# Reshaping a nanobody against an Mrr domain protein

A leucine stands out from a helix on the target, with aromatic and aliphatic side chains of the starting nanobody gathered around it. The target is a type IV restriction endonuclease Mrr domain-containing protein from Subtercola, possibly just one domain of it.

Target sequence: MTVPDPDLTLELLAALSTHLGLELSGRSVTMADGVRLQIDGVDESGRLLVQCVASSGVVKSTQRNKAMADALKLVWLRSTLFVGARVALCISEPVGRFFTKPAWLAQAVADLHVEVYVVAAGGRVERL

Starting nanobody (VHH): QVQLQESGGGLVQPGGSLRLSCAASGFLFSKKHMYWVRQAPEKGLEWVSTISSDEDYAYYKDSVKGRFTVSRDNAKNTLYLQMNSLKPEDAAQYYCARLPWLSGGQLVFKYRGQGTQVTVSS

This is the structural model for those sequences.
Amino acid sequence: MTVPDPDLTLELLAALSTHLGLELSGRSVTMADGVRLQIDGVDESGRLLVQCVASSGVVKSTQRNKAMADALKLVWLRSTLFVGARVALCISEPVGRFFTKPAWLAQAVADLHVEVYVVAAGGRVERL
Amino acid sequence: QVQLQESGGGLVQPGGSLRLSCAASGFLFSKKHMYWVRQAPEKGLEWVSTISSDEDYAYYKDSVKGRFTVSRDNAKNTLYLQMNSLKPEDAAQYYCARLPWLSGGQLVFKYRGQGTQVTVSS
């Protein structure tokens, strides 16, 4: 699993938090069985969970694979620790190509009710 | 009512060390990731370090890795930055901060203190 660039994730979270008017903070959680994980952004009420996929350059399959892994993580958390929460991917603009129809990933996240937000240079946010 | 107050800045020679502190109040400090950021004269705000709420993960800008160490004491609501091997380019006003945000398309933080000055002179 590719470790995201913290600086780029910070910019994505900043843009999305501002766009939604929600305080999205990173959160560490430990499951009852000792499994530990990080969530890139969670609002104060625990009703929106966000994972970020950033690219500073050429977009490759590693970003797509991270997006798939993050979507799985979000859906799992919504079914376990954060029942009923909204779940979203926050992606940099170049990564958005994997979520443009007719791509299978675009259909999959829509069917699974995973929201997708694209952040352009300058911080402009669009929901797909 | 979020309050953040930095201290521990000062003047050092290149290669010297400083330890910054940040006293926090008005929010559940132990539940929040915390950040160190800095701003040099006529420069934008620069992210320096992040520490997770549970202290398990610390992240650093590449230019400070191996020289700076972020830590926190959740019982005392205090954030720290140990800065070793200081260089002239580290000279800046240092802020502890919470919550990444944008203003006018520029990265800011919604909550930060007034900062503490670090000066490195040859």

That leucine is target Leu10. Residues are numbered sequentially along each chain, without an antibody numbering scheme. All structures and binding effects here are computed, not measured. Each step makes one change to the current lead, the best design so far.

## 1. Pro100Val

Binder Pro100, in the CDR3 loop, rests against target Leu10 and Ala14. The Pro100Val change is predicted to hurt binding badly. The variant has no reliable modelled placement, so its contacts are unknown. Valine is also nonpolar, which suggests that proline's compact ring or its restraint on the backbone matters. The starting design remains the current lead.

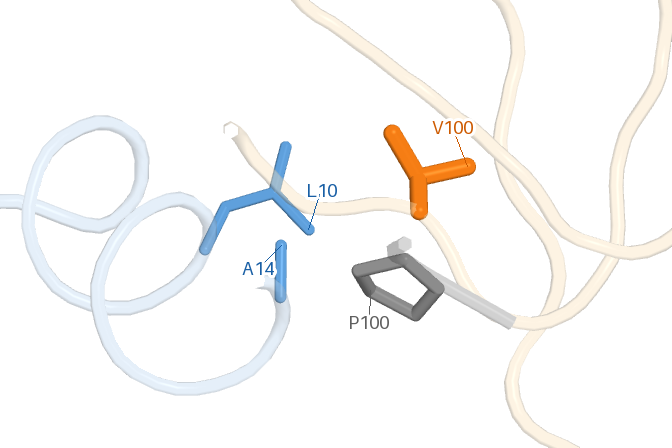
Pro100Val overlaid on the earlier structure, with the old side chain gray, the new one orange, and target Leu10 and Ala14 blue. Here and below, any dashes link polar atoms that lie close in one sampled model; a bond that most other predictions lack is treated as absent in the text.

## 2. His33Ile

In CDR1, binder His33 lies against target Gly26 and Arg27 and hydrogen-bonds to the Gly26 backbone. Prediction marks His33Ile as a far worse binder. No dependable complex emerges. Isoleucine's side chain cannot form hydrogen bonds, a likely drawback beside exposed target backbone. Histidine stays.

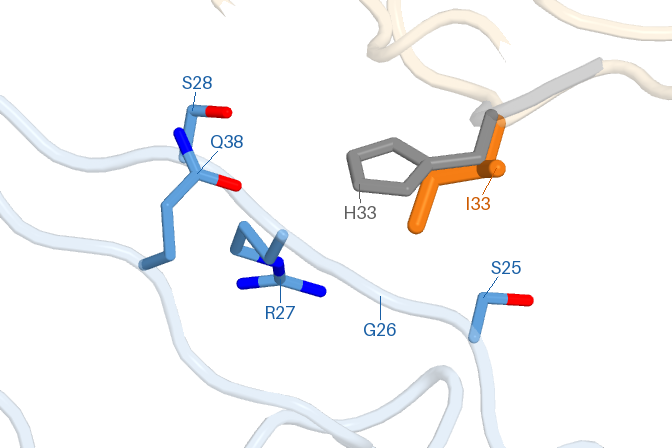
His33Ile overlaid near target Gly26, Arg27, Ser28 and Gln38.

## 3. Arg98Asn

Binder Arg98, in CDR3, forms a salt bridge with target Glu23. With Arg98Asn, the binder is expected to be tighter than the current lead.

Asn98 makes no steady target contact. Elsewhere, binder His33 gains a backbone-to-backbone hydrogen bond with target Gly26, while binder Trp47 and Phe109 lose contact with target Asp7 and Leu10, respectively. The bridge may be dispensable because binder Lys110 already pairs with Glu23, and a smaller residue may let CDR1 settle closer. This variant becomes the current lead.

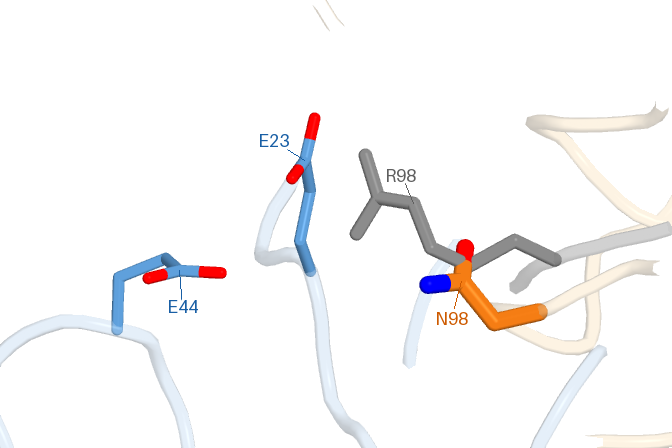
Arg98Asn with target Glu23 and Glu44.

## 4. Glu55Gly

Binder Glu55 sits in CDR2 and has no lasting contact with the target. The Glu55Gly change helps predicted binding.

Gly55 has no steady partner either, although binder Trp47 regains target Asp7. The contacts do not clearly explain the gain. Glycine may ease the loop's turn, or relieve charge crowding between binder Asp54 and Asp56, which pair with target Arg36. The current lead now carries Arg98Asn and Glu55Gly.

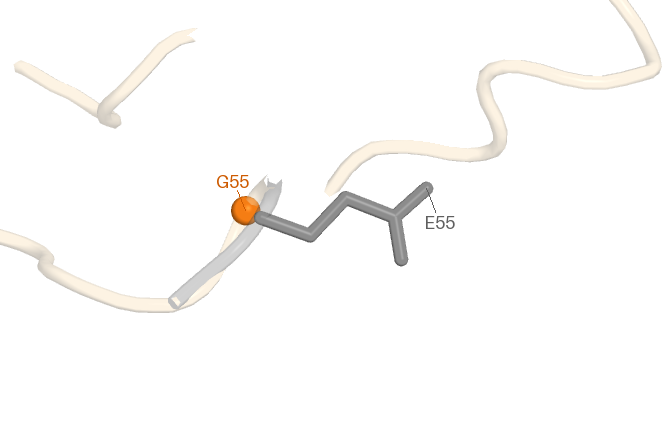
Glu55Gly, with no target residue close enough to draw.

## 5. Pro100Val

In this background, binder Pro100 touches target Leu13 as well as Leu10 and Ala14. Pro100Val again comes out as a far worse binder in the model, with no trustworthy placement. The changes at binder positions 55 and 98 apparently do not relax the need for proline, which is kept.

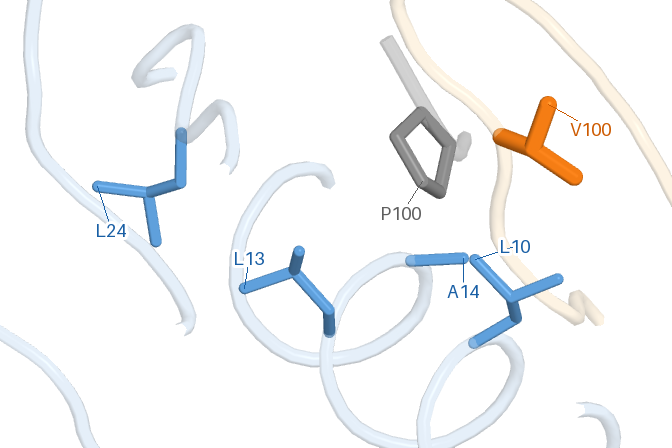
Pro100Val overlaid near target Leu10, Leu13, Ala14 and Leu24.

## 6. His33Phe

Binder His33 now hydrogen-bonds to target Gln38 and to the backbone of Gly26 and Arg27. His33Phe is computed to bind far more loosely than the current lead. Its position on the target is unresolved. Phenylalanine keeps a flat ring but, like isoleucine, lacks polar side-chain atoms, pointing to histidine's ring nitrogens as the useful feature. The change is dropped.

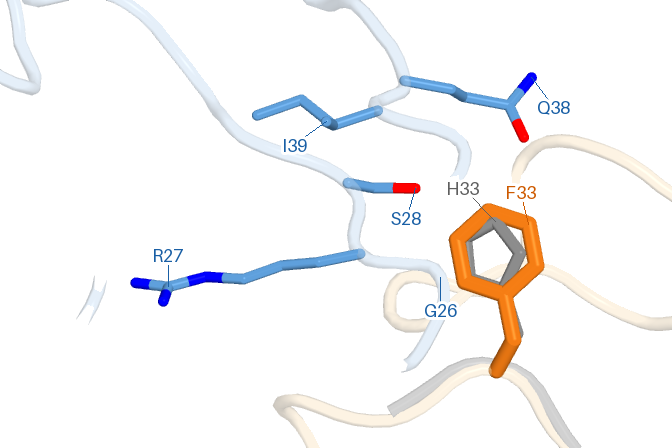
His33Phe overlaid near target Gly26, Arg27, Ser28 and Gln38.

## 7. Leu102Thr

In CDR3, binder Leu102 covers target Ala14, Ala15 and Thr18, and its backbone hydrogen-bonds to Thr18. The Leu102Thr change sharply hurts predicted binding. No convincing bound arrangement is found. The target's alanines offer a low, nonpolar surface that the shorter, more polar threonine probably fits poorly. Leucine stays.

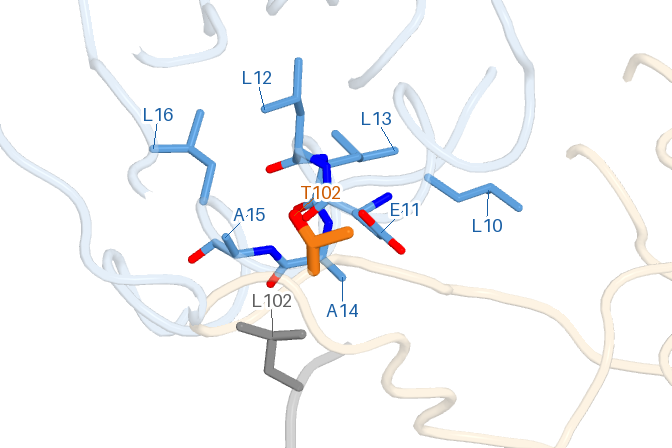
Leu102Thr overlaid near target Leu10, Glu11, Ala14 and Ala15.

## 8. Gly105Tyr

Binder Gly105, also in CDR3, only grazes target Gly122. Gly105Tyr is predicted to be a much worse binder. It cannot be placed with confidence. Glycine adopts backbone angles that other residues resist, so the loop may depend on it, or there may be no room for a side chain. The current lead is unchanged.

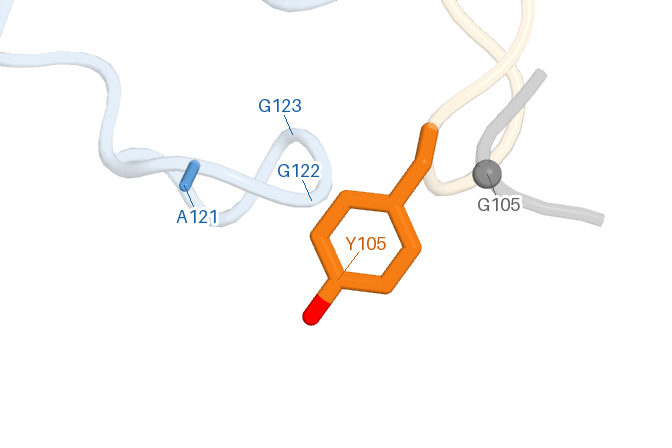
Gly105Tyr overlaid near target Ala121, Gly122 and Gly123.

## 9. Pro100Ile

Isoleucine brings more nonpolar bulk to where binder Pro100 meets target Leu10, Leu13 and Ala14. Modelled binding is far looser than for the current lead, and no reliable contacts can be read. Like valine, isoleucine branches close to the backbone and lacks the ring, so hydrophobicity seems unable to replace shape. Proline is retained.

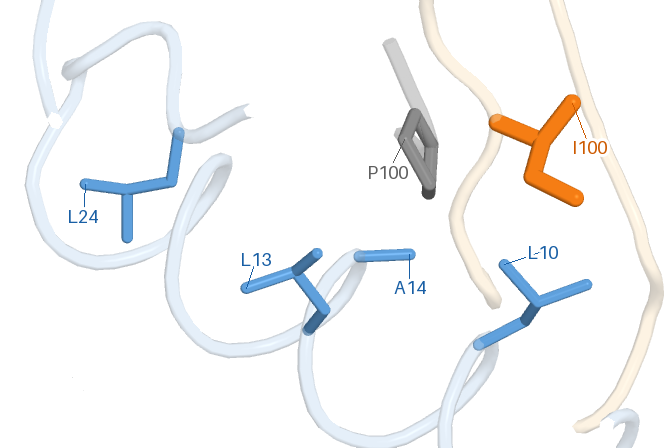
Pro100Ile overlaid near target Leu10, Leu13, Ala14 and Leu24.

## 10. Leu107Tyr

Binder Leu107, in CDR3, leans against target Leu10. The Leu107Tyr change is expected to hurt binding severely. The model yields no credible complex. Binder Tyr35, Trp47 and Pro100 already surround the same leucine, so a longer, rigid side chain with a hydroxyl may not fit. Leu107 stays.

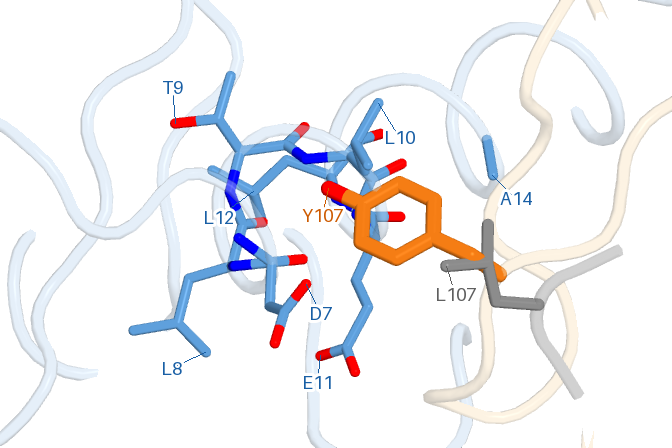
Leu107Tyr overlaid near target Asp7, Leu10, Glu11 and Ala14.

## 11. Gly105Asn

A modest polar side chain replaces binder Gly105, at the edge of contact with target Gly122. The prediction is a far worse binder, whose placement is uncertain. Asparagine can often stand in for glycine in turns, yet it shares tyrosine's fate, suggesting that even a small side chain disturbs this spot. Glycine is kept.

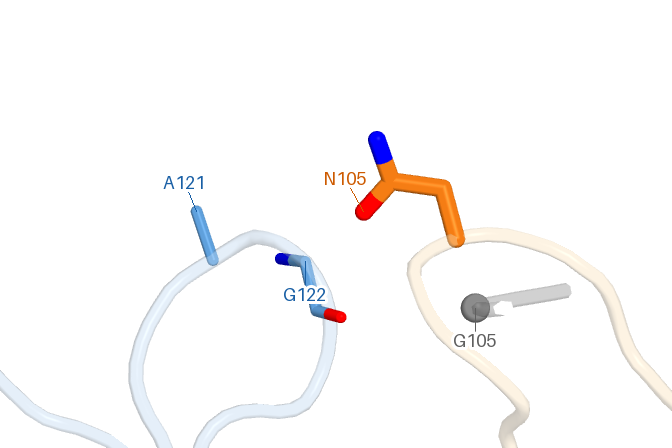
Gly105Asn overlaid near target Ala121 and Gly122.

## 12. Ser52Leu

In CDR2, binder Ser52 lightly brushes target Ser28 and Gln38. Ser52Leu is predicted to bind much more loosely than the current lead.

Leu52 does press against target Gln38, and binder His33 and Phe109 pick up contact with target Ser28 and Leu10, respectively. However, His33 loses side-chain hydrogen bonds to target Gln38 and the Gly26 backbone, and binder Asp54 loses its bond to Ser28. The added packing seems a poor trade for this polar network, and serine stays.

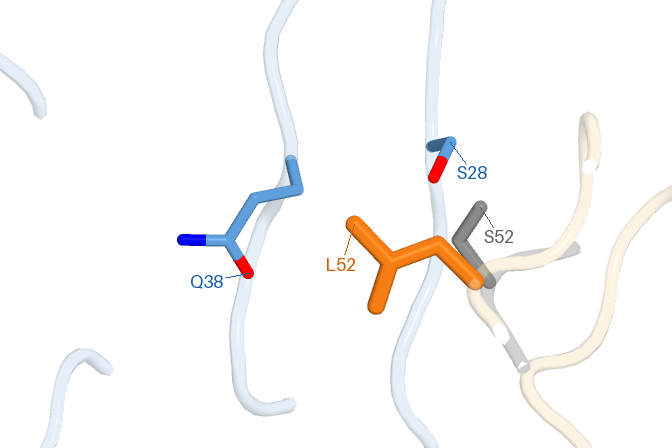
Ser52Leu with target Ser28 and Gln38.

## 13. Leu102Tyr

An aromatic ring replaces binder Leu102, which lies over target Ala14, Ala15 and Thr18. The Leu102Tyr change greatly hurts computed binding. No well-defined complex results. Taken with threonine, this suggests that the helix surface suits a medium-sized aliphatic side chain. The current lead stands.

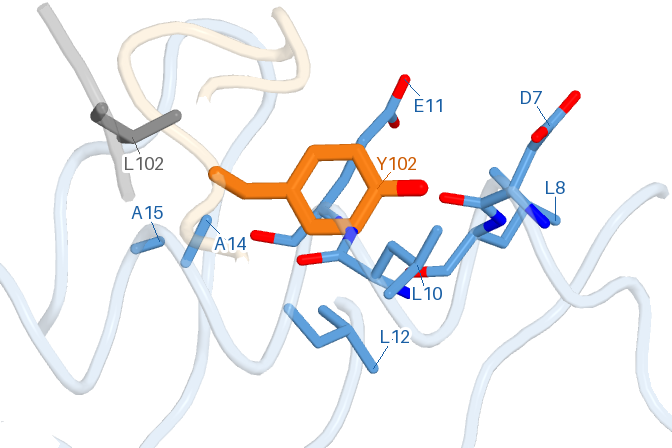
Leu102Tyr overlaid near target Leu10, Glu11, Ala14 and Ala15.

## 14. Ser53Thr

Binder Ser53, in CDR2, hydrogen-bonds to the backbone of target Ser28. Ser53Thr is modelled as a far worse binder.

Thr53 preserves that bond, but CDR1 suffers: binder Lys32 loses its hydrogen bond to target Ser25, and binder His33 loses its hydrogen bonding to target Gly26. The extra methyl group may nudge the neighboring loop out of line, so a conservative change can act beyond its own contacts. Serine is retained.

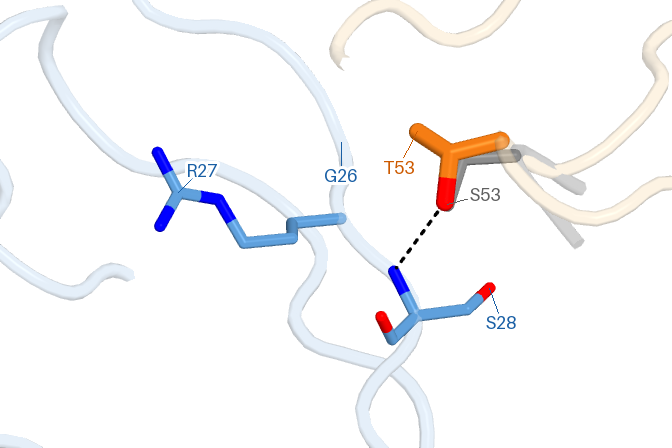
Ser53Thr with target Gly26, Arg27 and Ser28.

## 15. Pro100Asn

A polar amide takes the place of binder Pro100, next to target Leu10, Leu13 and Ala14. Binding is expected to be far looser than for the current lead. The variant finds no dependable fit. Since polar and nonpolar replacements all fare badly, loss of proline's ring is the simplest shared explanation. The change is dropped.

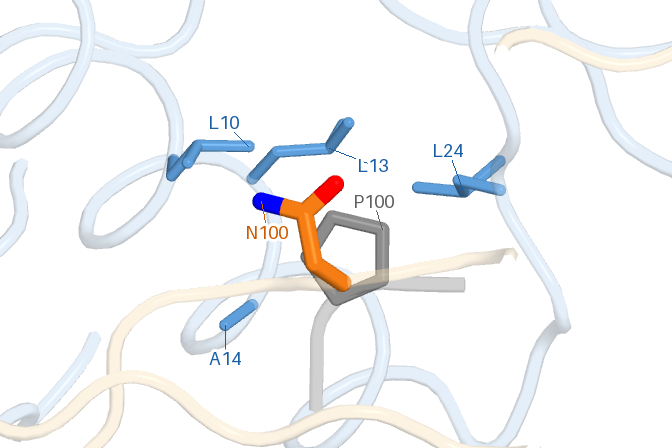
Pro100Asn overlaid near target Leu10, Leu13, Ala14 and Leu24.

## The resulting design

The best design in the series carries Glu55Gly and Arg98Asn. It is predicted to bind far better than the start, with moderate confidence in the modelled interface.

Final sequence: QVQLQESGGGLVQPGGSLRLSCAASGFLFSKKHMYWVRQAPEKGLEWVSTISSDGDYAYYKDSVKGRFTVSRDNAKNTLYLQMNSLKPEDAAQYYCANLPWLSGGQLVFKYRGQGTQVTVSS

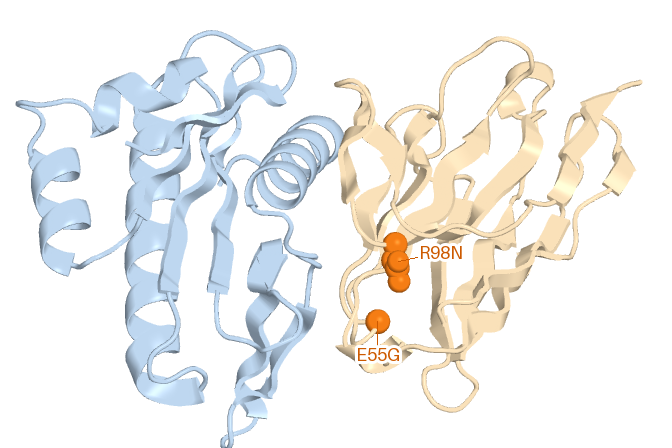
The whole final complex, with the target pale blue, the binder pale orange, and Glu55Gly and Arg98Asn marked by orange spheres.

## What this target wants from a binder

Along the target helix, the predictions favor closely fitted nonpolar side chains: binder Pro100 against Leu10, Leu13 and Ala14, binder Leu102 over Ala14 and Ala15, and binder Leu107 beside Leu10. Binder Tyr35, Trp47 and Trp101 extend this surface, though they are not varied here.

Around target Gly26 to Ser28 and Gln38, the predictions favor hydrogen bonding, with histidine at binder position 33 and small serines at 52 and 53. Salt bridges, also untested, join binder Lys32 to target Glu44, binder Asp54 and Asp56 to target Arg36, and binder Lys110 to target Glu23.

Binder positions with little direct contact matter too. The models prefer glycine at 55 and 105, and asparagine over arginine at 98, even at the cost of a salt bridge. They argue against replacing Pro100, making position 33 nonpolar, putting threonine at 102, or adding bulk at 52, 53, 102, 105 or 107.